# A minibinder for the TFIIS N-terminal domain of IWS1

The binder covered a largely hydrophobic helical face and its flanking loops on the TFIIS N-terminal domain of transcription factor IWS1, from Cryptococcus neoformans var. neoformans serotype D. None of these binders was made or tested; all structures and binding effects are predictions.

Target sequence: EAVKRWLEPLPDKSLPSVGIQKAIFEVLPKMDLDTTTLKECRLGPIVLFYTKTKRVTPAINRQADALVQAWSRPIIKR

Starting design, an 87-residue minibinder: PSMEDYAREMRSAFVRVARETRSPRVRRKAERLRDMADAMLNGEEVDFDEVIPVLTQLFLDSSKLSTQFALMQQLANLDAVMKMAAQ

Predicted structure:
Amino acid sequence: EAVKRWLEPLPDKSLPSVGIQKAIFEVLPKMDLDTTTLKECRLGPIVLFYTKTKRVTPAINRQADALVQAWSRPIIKR
Amino acid sequence: PSMEDYAREMRSAFVRVARETRSPRVRRKAERLRDMADAMLNGEEVDFDEVIPVLTQLFLDSSKLSTQFALMQQLANLDAVMKMAAQ
């Protein structure tokens, strides 16, 4: 299943184009991902990077931050 | 992997989605994306500003997680193609 996606970090070598970034952050919140899947895909660290990097627009920073918070709520409600 | 390798993988994924779905909406979008990938393979000009929204909508119309992961992979493949075309 996780075979040729070692673009794994969308940002591994270079960041995706802005249009691709927007699409990703539009669709990721709609996926029903559990904690195990998030760990296996290594999506958490990648999205966290997008919350902090200056290489993207402020809109992307905000979307990434909202996603991190959404993924954290089922686990870290406190 | 070459641009052609990415475009062939995209084409194959969209063909499979179109074959397996029972939704006319999903099938139409998958077939449109298949045709766009085919155009890339034939060396035709493709408007990436058109491809991204259609792929995004296909993703949002899909309810199966496995299909959603496959479509996410195609977003990554599309980005690779776009970067190669921009050079």

At the start, binder helix 3 laid I52, F59 and L60 along the target between G19 and M31. Helix 4 added more nonpolar packing, and its D79 and K83 hydrogen-bonded to the target loop spanning S14 to S17. Each variant was built on the working design, the best up to that point, and compared with it.

## P53S/M72L

Predicted affinity fell with P53S/M72L. In the binder, P53 on helix 3 had made no lasting target contact, while M72 on helix 4 had rested against target L28. Leucine is shorter and less flexible than methionine, but the variant could not be placed reliably, so the cause remained open.

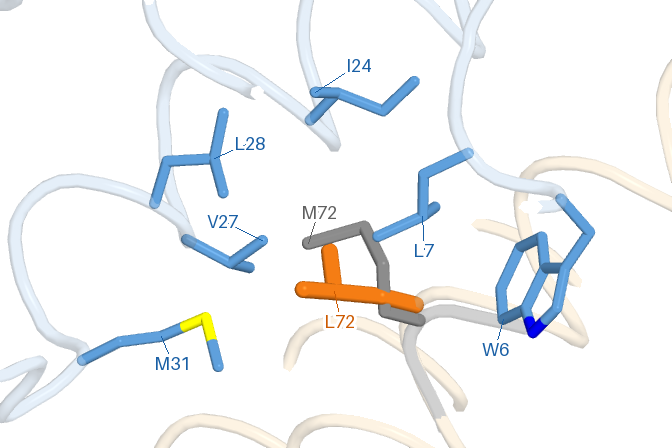
Binder change M72L is shown with the old side chain in gray, the new one in orange, and target residues including W6, I24, V27 and L28 in blue. Each close-up shows one of several predicted models, with close polar atoms joined by dashes; the text counts only contacts that most of the models share.

## I52H/Q73E

I52H/Q73E was predicted to diminish binding greatly. Binder I52 had covered target G19 and I20, and binder Q73, on helix 4, had leaned on target R5. Histidine may suit that nonpolar patch poorly. Glutamate could in principle pair with arginine, but no dependable binding geometry emerged to support this.

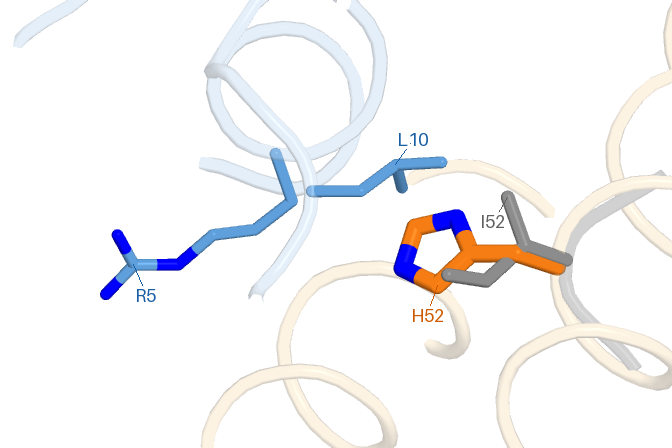
I52H is shown with target R5 and L10, the old binder overlaid on the new pose.

## F59W/D79L

With F59W/D79L, predicted binding was far weaker. Binder F59 had contacted target V27 and M31, while binder D79 had hydrogen-bonded to the backbone and side chain of target S17. A leucine side chain cannot make those bonds, and tryptophan may have been too bulky, though the variant's uncertain placement left both ideas unconfirmed.

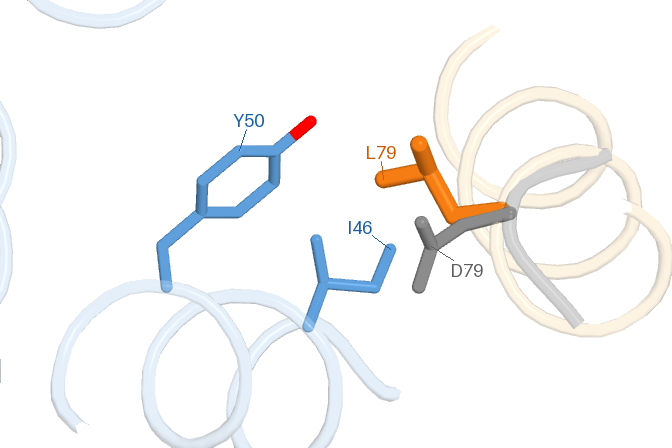
D79L is shown with target I46 and Y50, the old binder superimposed on the new pose.

## L65V/L78M/D79S

Predicted affinity fell slightly with L65V/L78M/D79S. On binder helix 4, L65 had grazed the target loop from M31 to L33, and L78 had sat against target I20. The new contacts could not be assigned. Serine can still form hydrogen bonds, which might explain a milder loss than in the variant carrying D79L.

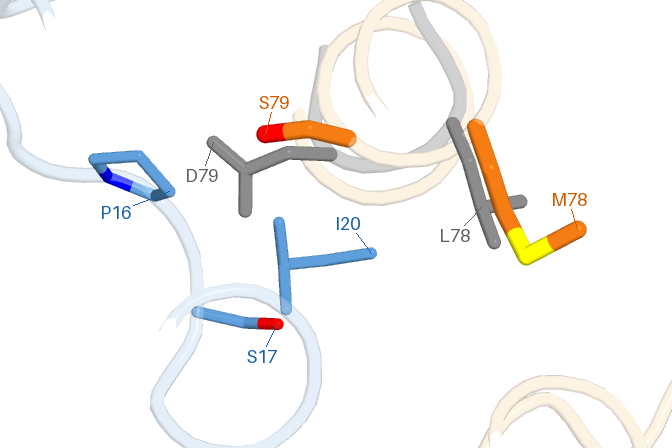
D79S and L78M appear beside target P16, S17 and I20.

## Q68V/Q73Y

Q68V/Q73Y was expected to reduce affinity sharply. Both glutamines were on binder helix 4, where Q68 had brushed target M31 and Q73 had met target R5. Flexible amides gave way to a branched side chain and an aromatic ring, and without a trustworthy complex neither could be singled out.

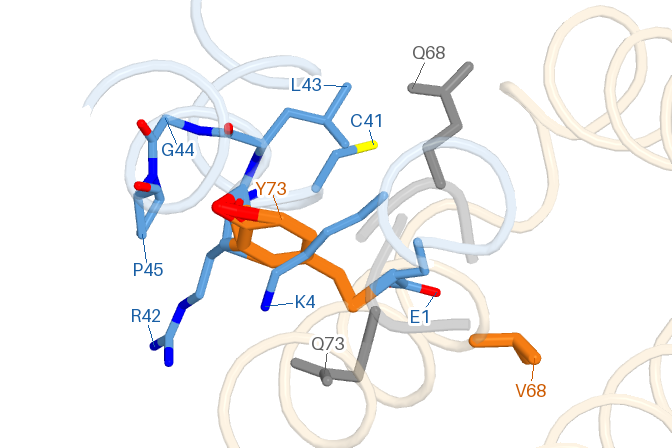
Q73Y and Q68V are shown with target E1, K4 and C41 through P45, the old binder overlaid on the new pose.

## A37V/F69M/A80R

Predicted affinity rose slightly with A37V/F69M/A80R, which became the working design. On binder helix 4, F69 had lain against target M31, L33, T37 and C41, whereas M69 met target W6. Binder R80 reached target L10, a contact alanine had lacked, and position 37 on binder helix 2 stayed off the interface. Methionine sits well against aromatic rings and arginine's long stem can cover a leucine, so either may have helped.

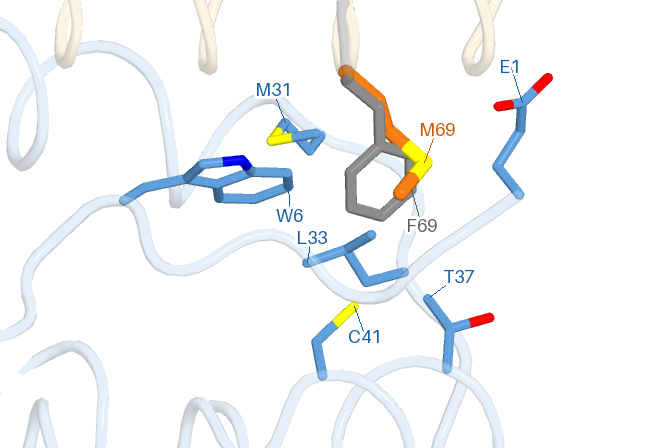
F69M appears among target residues including W6, M31, L33, T37 and C41.

## M72I/K83Y

M72I/K83Y left predicted affinity about level and was not kept. Binder M72 had by now been touching target W6, I24, V27 and L28, and isoleucine retained all but I24. Binder Y83 hydrogen-bonded to target D12 in place of lysine's bonds to target S14 and L15. Elsewhere, binder Q73 gained a bond to target W6, and binder D79 lost one to target S17. Gains and losses may have cancelled.

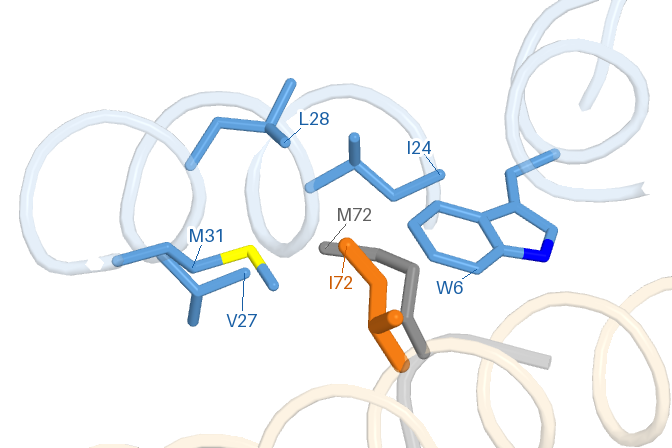
M72I is drawn with target W6, I24, V27, L28 and M31.

## L65A/Q73W/L75M

Predicted binding was much weaker for L65A/Q73W/L75M. Along binder helix 4, L75 had covered target A23, while L65 and Q73 had only skimmed the target's M31 loop and W6, respectively. The variant had no reliable placement. Like the earlier variants that replaced Q73, it hinted that glutamine mattered more than its light contact suggested.

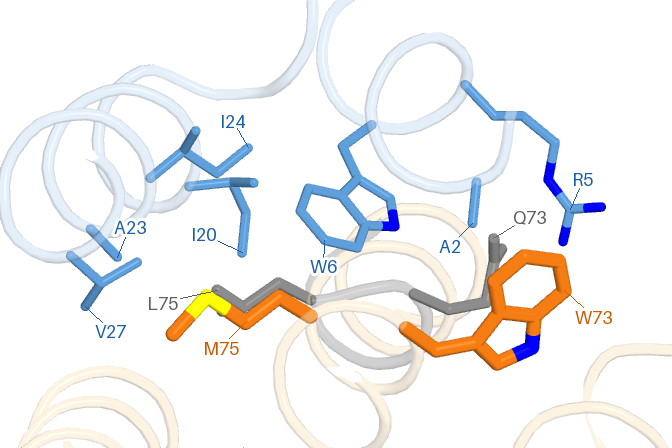
L75M and Q73W appear with target residues including R5, W6, A23 and I24.

## A39R/F59I

A39R/F59I was predicted to boost binding greatly and was carried forward. Binder position 39, on helix 2, made no sustained contact before or after. Binder I59 kept phenylalanine's contact with target V27 but gave up target M31, which binder L65 and Q68 now engaged; binder M69 also reached target T37. Removing the ring plausibly let helix 4 settle closer, although an indirect effect of A39R could not be excluded.

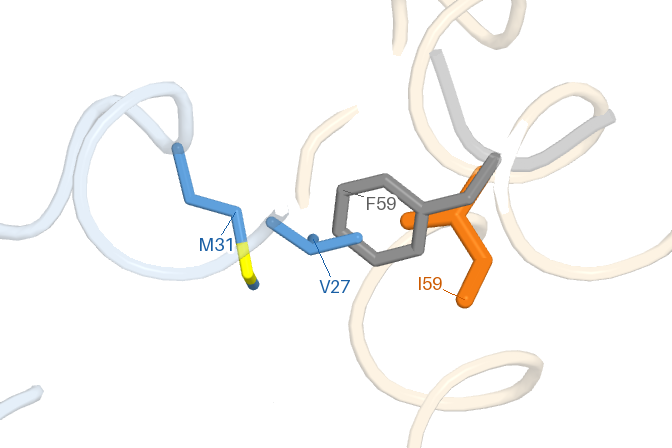
F59I is shown beside target V27 and M31.

## M69L/M72L

Predicted affinity fell with M69L/M72L. Binder position 69 exchanged target W6 and T37 for M31. Binder position 72 kept target W6 and M31 but lost I24, V27 and L28, suggesting that the shorter side chain no longer reached the target helix. Binder R80 also came near target R5, a potentially repulsive pairing.

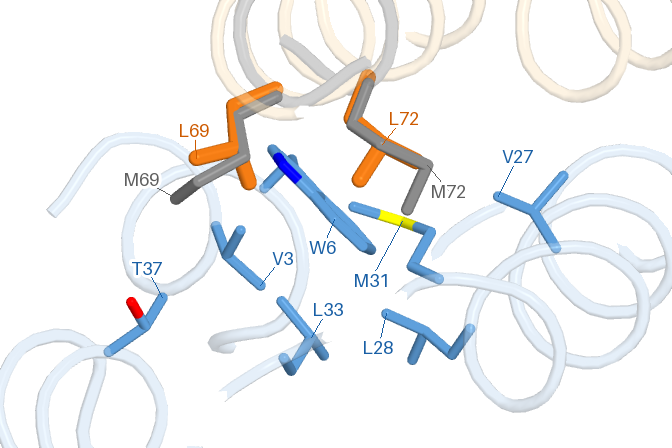
M72L and M69L are drawn with target residues including W6, V27, L28, M31 and T37.

## A13T/M72L

A13T/M72L was expected to reduce affinity. Position 13, on binder helix 1, remained outside the interface. Binder L72 held target W6, V27 and M31 but lacked methionine's contacts with I24 and L28, and binder L65 slipped off target M31. Thinner packing around position 72 was the likelier cause.

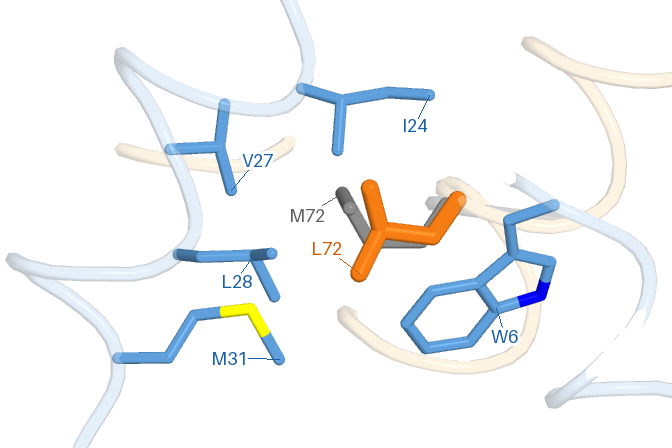
M72L appears with target W6, I24, V27, L28 and M31.

## E9M/E31R/E50L

Predicted binding was essentially unchanged by E9M/E31R/E50L, and the working design stayed as it was. These positions, on binder helices 1, 2 and 3, had no persistent target contact with either set of side chains. Binder M69 drifted from target W6 and T37 to V3, but neither that nor the more positive charge had an evident net effect.

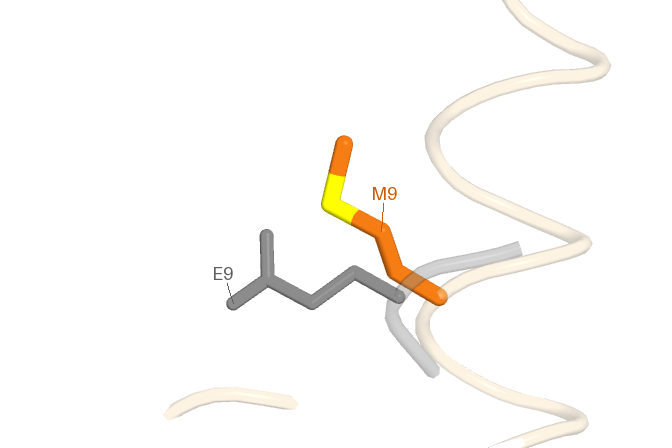
E9M is shown with no target residue near enough to draw.

## R22D/M72L

With R22D/M72L, predicted binding was weaker. The charge reversal lay in a binder loop that did not engage the target. Binder L72 lost target I24, V27 and L28, keeping W6 and M31, while binder I52 left target G19. Once more, leucine appeared to fill this site less fully in these surroundings.

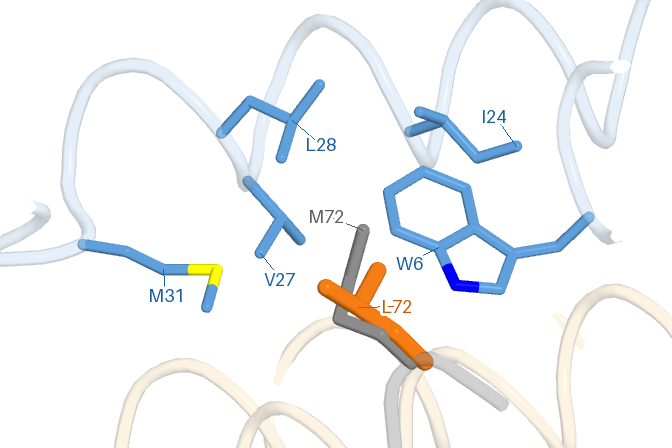
M72L is shown among target W6, I24, V27, L28 and M31.

## L60W/S66H/Q73Y

Predicted affinity fell steeply with L60W/S66H/Q73Y. Binder L60 had nestled against target V27 and K30; on binder helix 4, S66 had no regular partner and Q73 lightly touched target K4 and W6. Every replacement added bulk, so crowding was plausible, but the modelled complex was too uncertain to locate it.

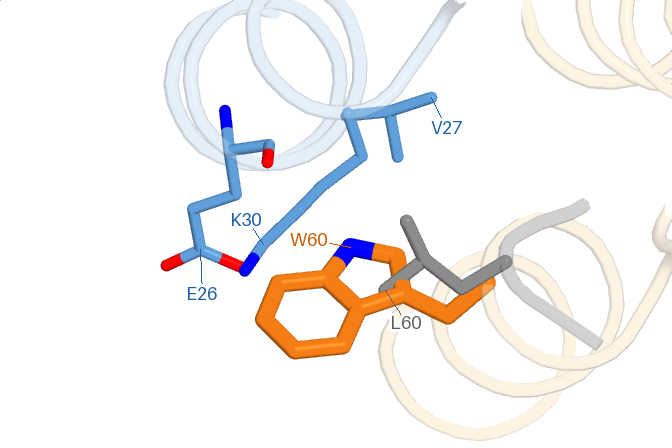
L60W is drawn beside target E26, V27 and K30.

## K64R/M69L

K64R/M69L was predicted to diminish binding. Binder loop position 64 kept its charge and stayed clear of the target. Binder L69 met target V3 and M31 instead of W6 and T37, and binder R80 again approached target R5. That positive pair had also appeared with M69L/M72L, suggesting that leucine at 69 shifted helix 4 unfavorably.

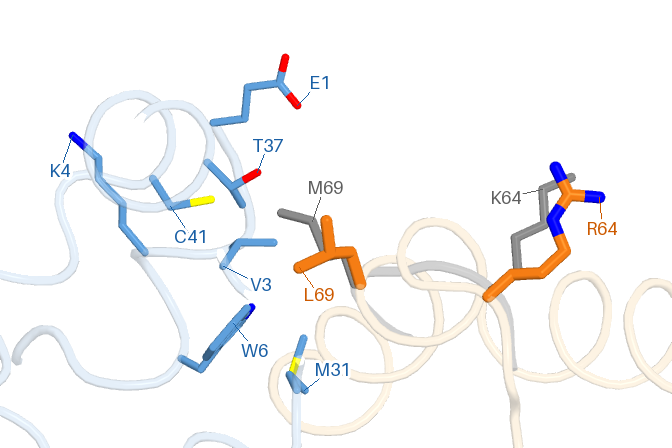
M69L and K64R appear with target residues including V3, W6, M31 and T37.

## L65H/A76F

Weaker predicted binding followed L65H/A76F. Binder H65 replaced leucine's packing against target M31 with a hydrogen bond to its backbone. On binder helix 4, A76 had touched target W6, and phenylalanine extended to P9, L10 and I24 as well. However, binder I52, M69 and K83 lost target G19, T37 and L10, respectively, so the ring may have won contacts at the expense of the wider fit.

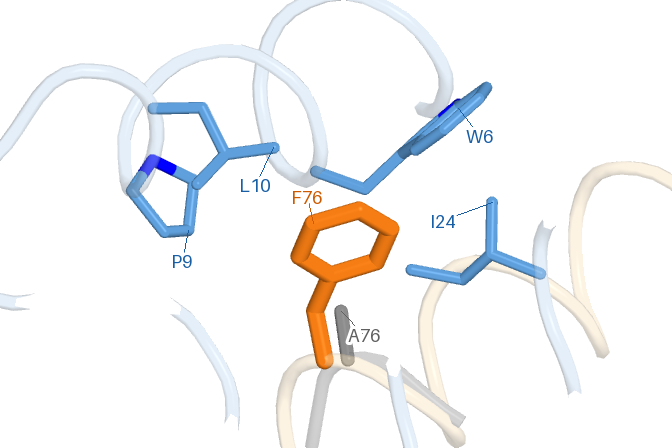
A76F is shown with target W6, P9, L10 and I24.

## I59A/M72L

I59A/M72L was expected to enhance affinity and became the working design. Binder A59 still touched target V27, and this time L72 preserved methionine's contacts with target W6, I24, V27, L28 and M31. Binder T56, L60 and L75 gained target A23, E26 and I24, respectively, while binder I52 lost target G19. Because every earlier variant with M72L had fared worse, the smaller residue at 59 may have let the helices draw close enough for leucine to fit.

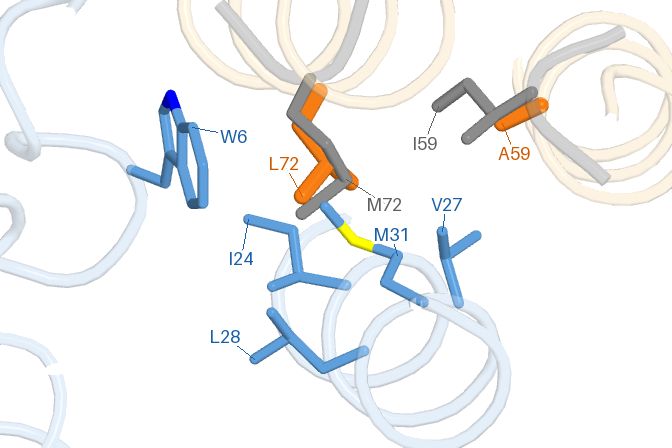
M72L and I59A are drawn with target W6, I24, V27, L28 and M31.

## A59M/M69W/L72I

Predicted affinity fell a long way with A59M/M69W/L72I. Binder M59 kept target V27, while binder W69 left target W6 for V3, M31, L33, T37 and C41. Binder I72 lost target I24, V27 and L28, and the contacts just gained by binder T56, L60 and L75 disappeared. Added bulk at 59 and 69 may have propped the binder away from the target helix.

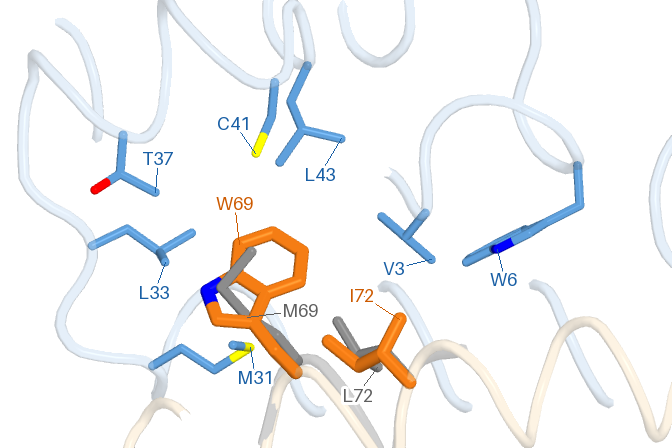
M69W and L72I appear with target residues including V3, W6, M31, L33, T37 and C41.

## The final design

The best design overall was the I59A/M72L variant, which differed from the start by A37V/A39R/F59A/F69M/M72L/A80R. Its predicted binding was far stronger than the starting design's, and its interface was modelled with moderate confidence.

Final sequence: PSMEDYAREMRSAFVRVARETRSPRVRRKAERLRDMVDRMLNGEEVDFDEVIPVLTQLALDSSKLSTQMALLQQLANLDRVMKMAAQ

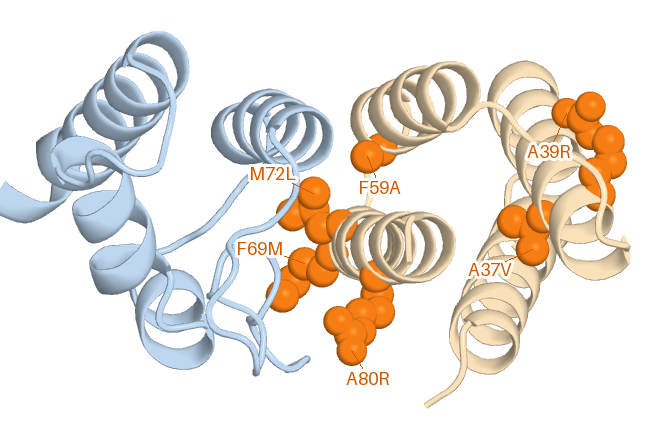
The whole final complex is shown with the target in pale blue, the binder in pale orange, and side chains that differ from the start as orange spheres.

## What this target wants from a binder

The predictions favored close packing by modestly sized nonpolar side chains. At the center, binder position 72 spanned target W6, I24, V27, L28 and M31. Methionine served there, as did leucine when paired with alanine at binder position 59, where smaller side chains accompanied the clearest gains. Flexible methionine was favored at binder position 69, beside target W6. Binder I52, L78 and M82 covered target I20, binder T56, L60 and L75 lined the rest of that helix, and binder L65 and Q68 met target M31.

Polar contacts bordered this core in the favored design: binder Q73 hydrogen-bonded to target W6, binder D79 to target S17, and binder K83 to the backbone of target L15. Tyrosine at 83 appeared tolerable.

The predictions argued against replacing binder Q73, making position 79 nonpolar, using leucine at 69, or putting large rings at 59, 60, 69 or 76. Since changes always came in groups, these preferences remain inferences. Overall, the favored side chains were those that let binder helices 3 and 4 lie against the target together.